The part of this target that the binder covers is an exposed strand edge flanked by a helix. The helix offers a greasy patch beside polar groups, while the strand and its neighbours carry several arginines, so the surface is partly oily and largely positive. The target is a glyoxalase-like domain-containing protein from Listeria, and the binder is a 63-residue minibinder. Nothing here has been measured: the structures and the effects on binding are all computed.

Target sequence: MNALSFSHAVHFVHDLEAVRTQLQHFGLKMETTEKESLPGTQSVITEFGLSHIQFLSITEKEAASKSFLGKEALQFLPVKQILGHLVIETSDLDGLRTQLLKKGHDLTLISGANEAEPLYTISGTLGGLAYPLIRKRCFSKNEAGHHALKEIHIRVDNPEIALYNWADLFNLQVIHNTLFLGDVALKFTKGSSNRLHALVFDTFSDTISQTEFRIGEGFYRFR

Starting binder sequence: MVYMRIVRVRRGGKERIWLVISFAGDDILFIQRLDDDDDDDVTLEDELEDPDVDIEEEWFEVA

The two are predicted to dock like this:
Amino acid sequence: MNALSFSHAVHFVHDLEAVRTQLQHFGLKMETTEKESLPGTQSVITEFGLSHIQFLSITEKEAASKSFLGKEALQFLPVKQILGHLVIETSDLDGLRTQLLKKGHDLTLISGANEAEPLYTISGTLGGLAYPLIRKRCFSKNEAGHHALKEIHIRVDNPEIALYNWADLFNLQVIHNTLFLGDVALKFTKGSSNRLHALVFDTFSDTISQTEFRIGEGFYRFR
Amino acid sequence: MVYMRIVRVRRGGKERIWLVISFAGDDILFIQRLDDDDDDDVTLEDELEDPDVDIEEEWFEVA
């Protein structure tokens, strides 16, 4: 009933221009966008088919402190750069909310989000970065076919618990210790970060094939 | 503030060789495997987390 797919990831970085420059040097297309803009922050996106990665930095601390993502950026960036949020989109937001309510959770609109493209956190005891932000699917985006992103890796203290919590929360089938968001494999591995760890892509580029970038504590791997 | 290193990882008589290029004071790393042996889905991160590997690094300043 609820078709779920990867929308984008949010990666908190110290120096947005450094990220733009180096990734563009290796052939990745990078654009500044007002679509993802929040007060006191700046963002650059790189697109893979109809999905993307948002790199986000702080430009003014007081303004940034007034939004959910800006507050998180202010909390993490003094210590490290992290691949912070996985964002998943649903074709039926009301249906997903009803499903979650039956399990004791709700969708809570995050503060400072763009009203045209609202984002939700899942309320309750599941909190933290190991669980996704939710948005309503853009109509045309899901219908184009998307094979750039292949794997999502989340590093958690207890991979088995996280796997089955996700499966129960979103009514997903566990197949060989893996969940699927469409054609994208979601995998949990042991680690203390309790957040998104790596994104793995197929690419036709001979320049970046068989390479990876580490940006702080997040990895982008290209096959 | 650009430098690179060659990371040699040895396990059981087998050696993998990695190029690592650091940008912005290690905030951004580019990582590429340099050896031509059979490819599996091994990553440098996995190798550095393996307690049974022997690791040797050579550093080069890009000027």

The binder's third strand (roughly residues 27 to 33) pairs with target residues 210 to 216, and its first helix brings acidic side chains to the target's arginines. The starting design is the first baseline. Each step changes the current baseline, and a change is carried forward only if it is predicted to improve on it.

The first step makes two changes in binder strand 3, Ile31 to Ala and Gln32 to Lys. The pair is predicted to bind far worse, so the baseline stays. Ile31 pairs through its backbone with target Glu212 and rests its side chain there; Ala31 keeps the pairing but loses the side-chain contact. Lys32 still touches target Thr211 and adds a hydrogen bond to the backbone of Ser209. My inference is that the smaller Ala covers too little, though this pair can't prove it.

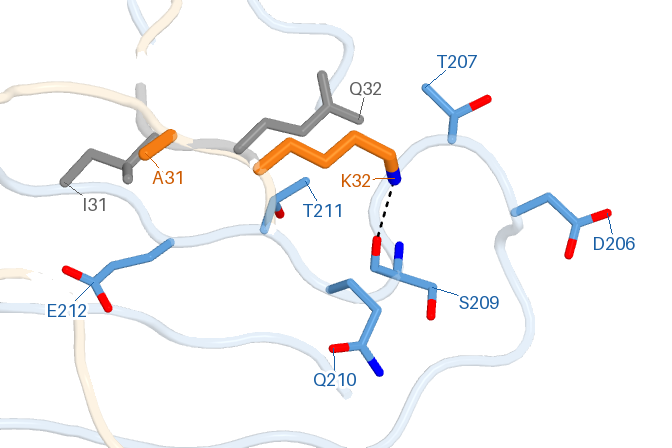
Binder changes Ile31 to Ala and Gln32 to Lys, old side chains gray and new ones orange, near target Thr207, Ser209, Thr211 and Glu212 in blue. These views use one predicted model apiece and draw its polar contacts as dashes; the description keeps to bonds found in a majority of the models.

Next come Phe30 to Gln and Arg33 to Asp, also in strand 3. Together they are predicted to destabilize the complex by a large margin, and the baseline is kept. Phe30 sits against target Phe26, Thr211 and Phe213, whereas Arg33 only grazes Gln210. The model gives no trustworthy placement for the variant, so its new contacts can't be read. A likely reason is that polar Gln suits that aromatic pocket poorly.

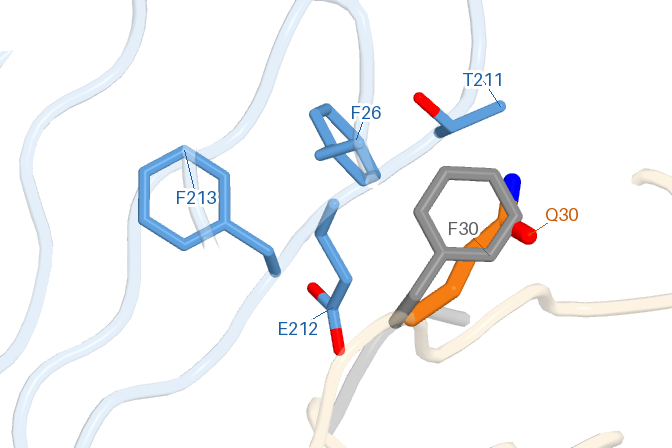
Binder change Phe30 to Gln, near target Phe26, Thr211, Glu212 and Phe213.

The third step changes Phe23 to Gly in strand 2 and Asp27 to Trp at the start of strand 3. This variant is far inferior by the score, and the baseline doesn't move. Phe23 covers target Gln22 and Phe26; Asp27 pairs by backbone with Gly216 and also reaches Gln81. Gly has no side chain to cover anything, which probably hurts, but the bulky Trp may contribute too. Again the modelled interface is too uncertain to show what replaces the old contacts.

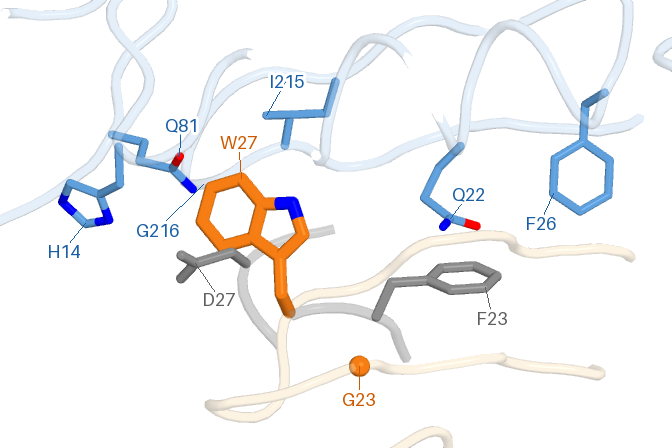
Binder changes Phe23 to Gly and Asp27 to Trp, laid onto the earlier design's pose, near target Gln22, Phe26, Gln81 and Gly216.

Step four tests Ile31 to Ala by itself. It is predicted to bind far more weakly, and the baseline remains. With no second change involved, the loss belongs to this position: trimming the side chain that lies on target Glu212 is enough. The inference is that Ile's larger nonpolar surface matters here, although no reliable pose exists to show how the contacts rearrange.

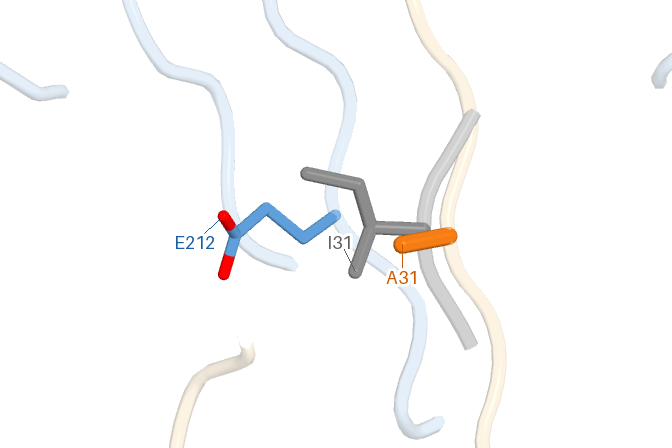
Binder change Ile31 to Ala, near target Glu212.

In step five, Asp27 becomes Glu and Glu45, in the first helix, becomes Tyr. The complex is predicted to be strongly destabilized, so neither change is kept. Asp27 has the contacts with Gly216 and Gln81 already described. Glu45 forms salt bridges with target Arg155 and Arg221, hydrogen-bonds to His197 and touches Phe219. Tyr lacks the negative charge for those salt bridges, a plausible cause, but Asp27 to Glu can't be cleared and the new pose is unreliable.

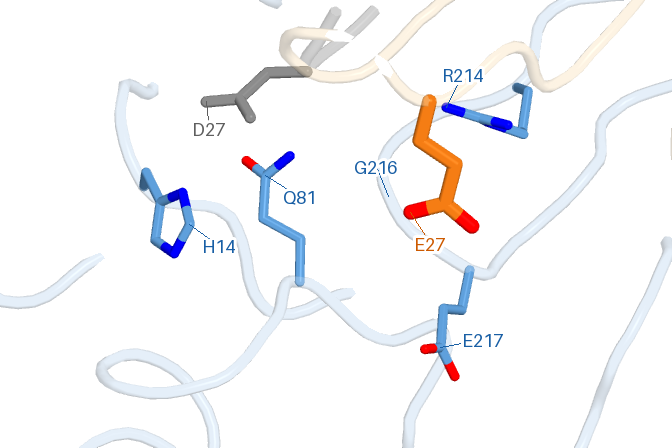
Binder change Asp27 to Glu, laid onto the earlier design's pose, near target Gln81, Arg214 and Gly216.

Step six pairs Phe30 to Ala with Glu45 to Trp. It is predicted to bind much worse than the baseline, which stands. Ala is nonpolar but far smaller than Phe, so it should fill less of the space by target Phe26 and Phe213; Trp, like Tyr, has no charge to offer the arginines. Either could be responsible, and the model settles on no dependable interface.

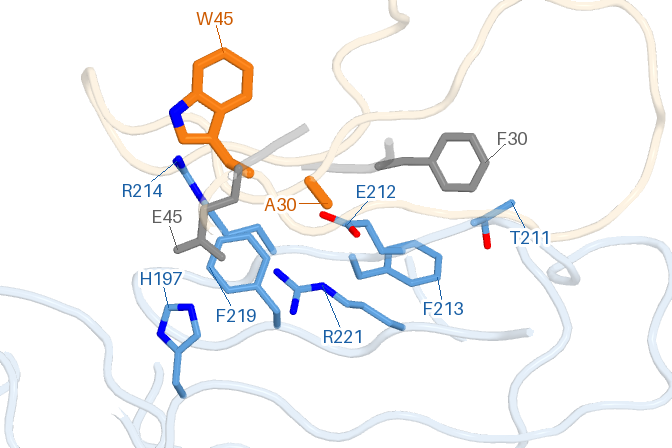
Binder changes Phe30 to Ala and Glu45 to Trp, laid onto the earlier design's pose, near target His197, Phe213, Phe219 and Arg221.

Step seven makes three changes: Phe30 to Ile, Gln32 to Lys, and Asp41 to Phe in the loop before the first helix. The trio is predicted to bind more tightly and becomes the new baseline. Ile30 still touches target Phe26 and Phe213, though no longer Thr211. Lys32 hydrogen-bonds to Thr211 and to the backbone of Thr207. Asp41 had no steady contact, while Phe41 covers Val200, Arg221 and Arg223. The added nonpolar contact at 41 may help, but the three aren't separated.

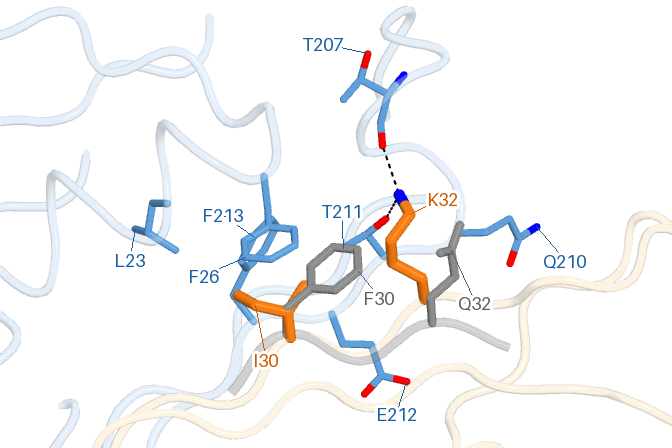
Binder changes Phe30 to Ile and Gln32 to Lys, near target Phe26, Thr207, Thr211 and Phe213.

From this baseline, step eight changes Ile31 to Ser and Glu45 to Gln. The result is predicted to bind worse, so it is dropped. Ser31 keeps the backbone pairing with target Glu212 but not the side-chain contact. Gln45 still touches Phe219 and gains a hydrogen bond to Arg214, yet loses both salt bridges and the bond to His197. The binder also shifts, losing contacts from Phe23 and Ile28. Losing charge at 45 and nonpolar surface at 31 would both fit the decline.

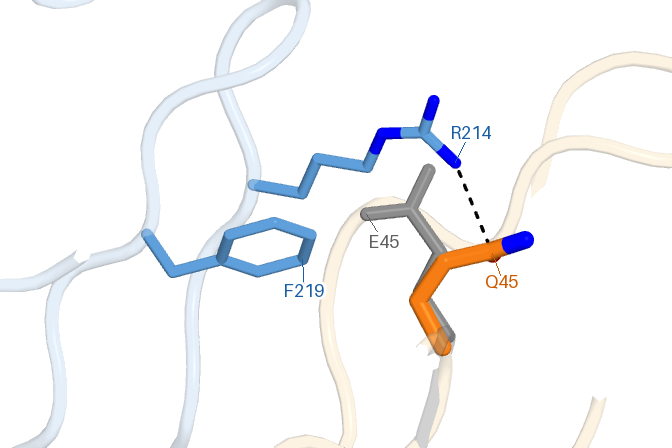
Binder change Glu45 to Gln, with the old binder laid onto the new pose, near target Arg214 and Phe219.

Step nine tries Ile31 to Lys and Leu44 to Trp, the latter at the start of the first helix. By the score this is far inferior, and the baseline holds. Lys31 loses the pairing with target Glu212 and touches Thr211 instead; Trp44 loses the backbone hydrogen bond Leu44 made to Glu212. The whole pose moves again. A long charged side chain seems a poor stand-in for Ile, but Trp44 shares the blame.

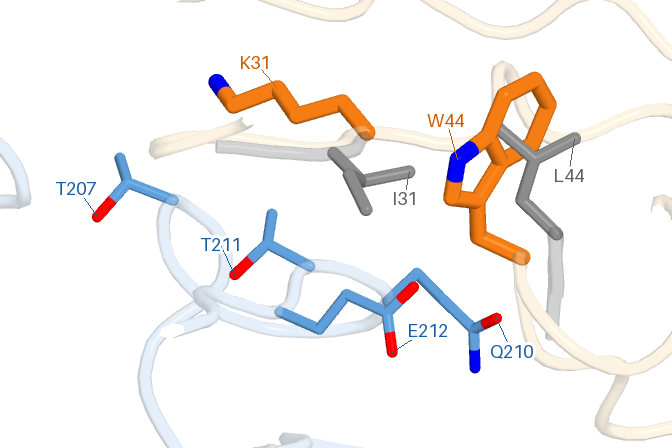
Binder changes Ile31 to Lys and Leu44 to Trp, with the old binder laid onto the new pose, near target Gln210, Thr211 and Glu212.

Step ten combines Phe23 to Leu, Asp40 to Asn and Phe41 to Asp. It is predicted to bind more weakly, and the baseline is unchanged. Leu23 still reaches target Gln22 but not Phe26. Asn40 gains a hydrogen bond to Gln210, while Asp41 gives up nearly all that Phe41 covered. The lost aromatic contacts probably outweigh the new hydrogen bond, without showing which position matters more.

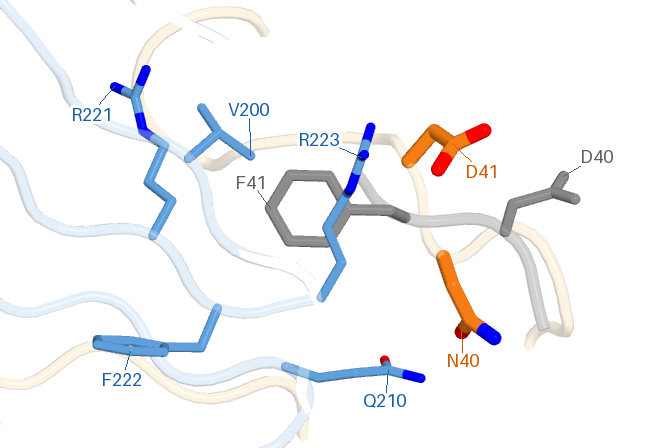
Binder changes Asp40 to Asn and Phe41 to Asp, near target Val200, Gln210, Arg221 and Arg223.

Step eleven is Lys32 to Arg alone. It is predicted to bind about as well as the baseline, so Lys stays. Arg32 keeps the hydrogen bonds to target Thr211 and the Thr207 backbone, and adds one to the backbone of Phe26. Both side chains are long and positive, which likely explains the tie.

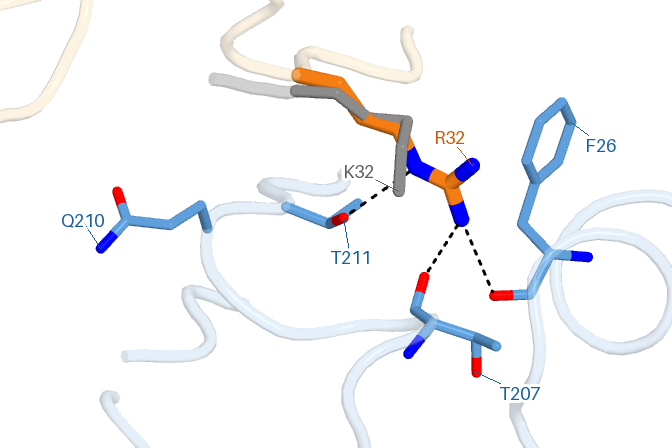
Binder change Lys32 to Arg, near target Phe26, Thr207, Gln210 and Thr211.

Step twelve takes Phe23 to Leu, Asp40 to Glu and Phe41 to Leu. The set is predicted to destabilize the complex severely, and it goes no further. Leu23 again misses target Phe26. Leu41 keeps Val200 and Arg223 but loses Arg221, and Glu40 makes no steady contact. Reduced nonpolar coverage is a reasonable inference, but the contacts don't explain why the drop is so large.

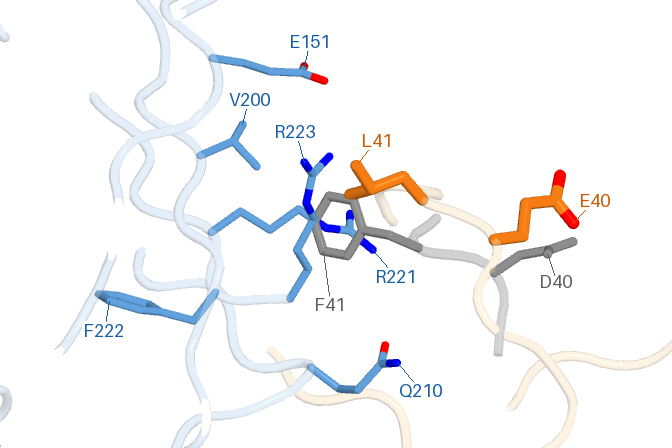
Binder changes Asp40 to Glu and Phe41 to Leu, near target Val200, Gln210, Arg221 and Arg223.

Step thirteen changes Ile28 to Asn in strand 3 and Thr43 to Trp in the loop before the helix. The prediction barely differs from the baseline, which is retained. Asn28 trades contact with target Val19 for hydrogen bonds to Gln22 and Gln81. Trp43 spreads over Gln210, Glu212, Arg221, Phe222 and Arg223, but Ile30 loses Phe213 and Phe41 loses Arg221. Gains and losses seem to cancel.

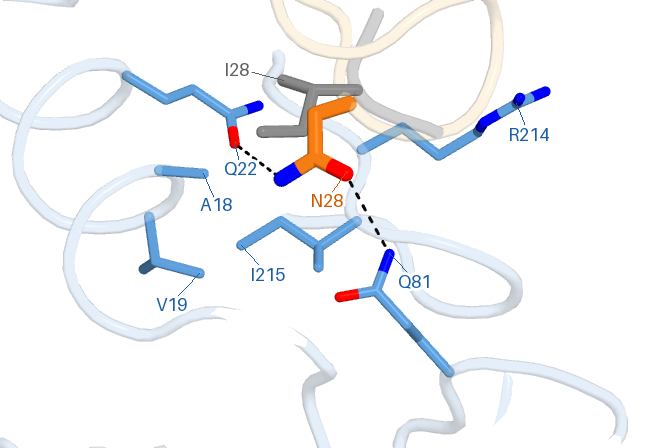
Binder change Ile28 to Asn, near target Val19, Gln22, Gln81 and Ile215.

Step fourteen makes Leu29 to Ala, in strand 3, and Glu45 to Leu. It is predicted to bind worse, leaving the baseline in place. Ala29 keeps both its backbone pairing and its contact with target Arg214. Leu45 touches His197 and Phe219 but can't form the salt bridges to Arg155 and Arg221. That lost charge pairing is the likelier cause, though not an isolated one.

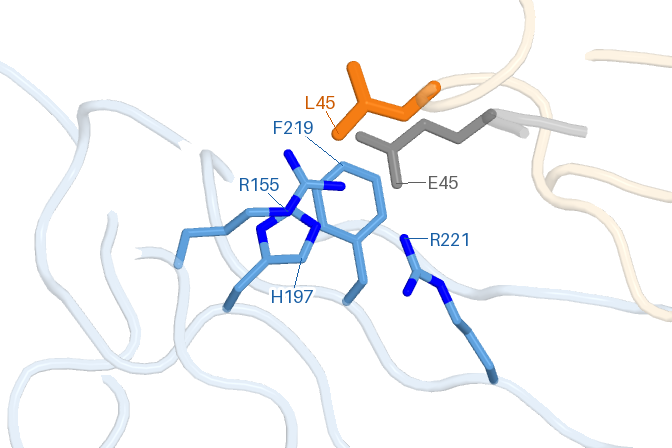
Binder change Glu45 to Leu, near target Arg155, His197, Phe219 and Arg221.

Step fifteen is a single change, Thr43 to Ser. It is predicted to stabilize the complex and becomes the baseline. Ser43 still touches target Arg221 but leaves Glu212, while Phe41 now reaches Gln210 and Glu212 and the backbone of Asp39 hydrogen-bonds to Gln210. Perhaps the smaller side chain lets the neighbouring loop sit closer.

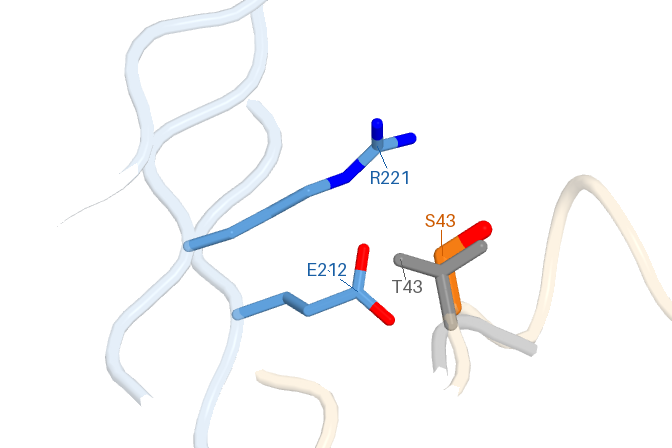
Binder change Thr43 to Ser, near target Glu212 and Arg221.

Step sixteen changes Leu29 to Asp and Phe60, in strand 4, to Leu. The pair is superior by the score, and both are carried forward. Asp29 keeps the backbone pairing with target Arg214 and adds a salt bridge to it, a natural match of opposite charges. Residue 60 has no steady target contact before or after, so its share is unknown. One blemish is that Asp26 now lies near Asp15, a like charge.

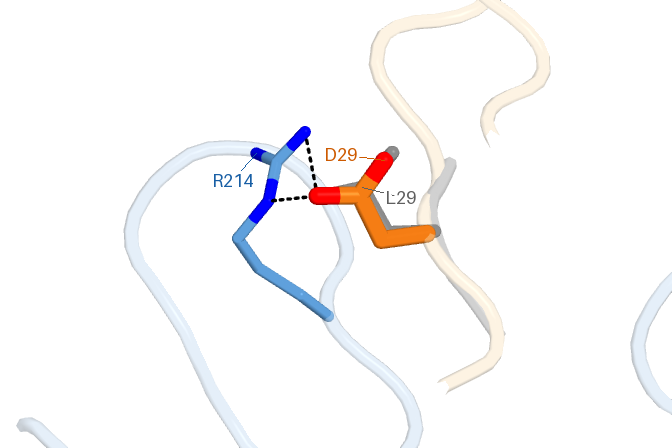
Binder change Leu29 to Asp, near target Arg214.

Step seventeen brings Ile31 to Ala, Glu45 to Gln and Glu61 to Pro, the last in strand 4. It is predicted to bind far worse, so the baseline survives. The first two remove nonpolar surface at target Glu212 and charge near Arg155 and Arg221. Glu61 touches nothing on the target, but Pro often disrupts strands, so it may add to the damage. No dependable pose is available to divide the blame.

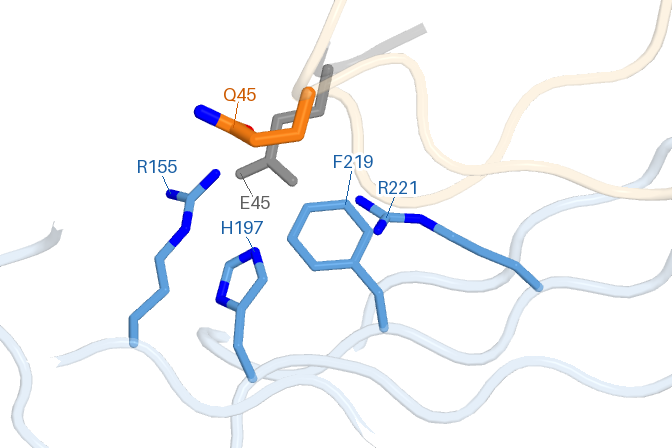
Binder change Glu45 to Gln, laid onto the earlier design's pose, near target Arg155, His197, Phe219 and Arg221.

The best design overall is therefore the one from step sixteen, predicted to bind far better than the starting design.

Final binder sequence: MVYMRIVRVRRGGKERIWLVISFAGDDIDIIKRLDDDDDDFVSLEDELEDPDVDIEEEWLEVA

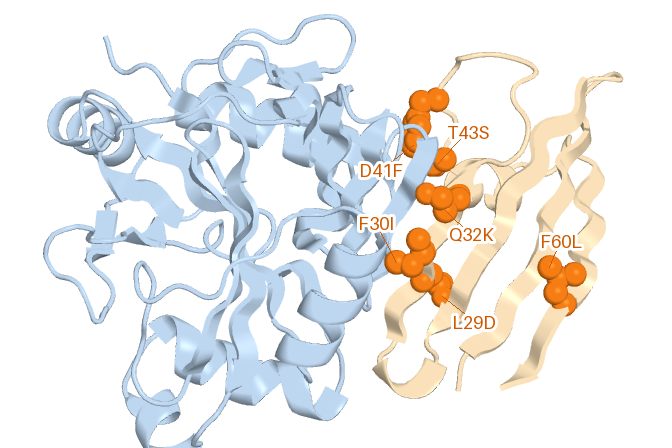
The whole final complex, with the target pale blue, the binder pale orange, and the side chains that differ from the start shown as orange spheres.

So what does this target want from a binder? The predictions favor a strand that pairs with target residues 210 to 216 and keeps Ile at 31; Ala there fails even alone, and Ser and Lys fare badly in combinations. They favor Glu at 45, facing Arg155 and Arg221: Tyr, Trp, Gln and Leu all appear only in losing sets, though never alone. Asp at 29 looks well suited to Arg214, with the caveat about residue 60. Near Phe26, keep nonpolar bulk: Phe at 23, and Ile at 30, where Gln and Ala both sit in losing pairs. At 32, a long positive side chain works, Lys or Arg alike. Phe at 41 appears useful, since Asp and Leu there come with losses, and a small Ser at 43 is favored on its own evidence. Avoid trimming the nonpolar contacts or removing the acids that face arginines, and treat any lesson drawn from combined changes as provisional until each is tested singly.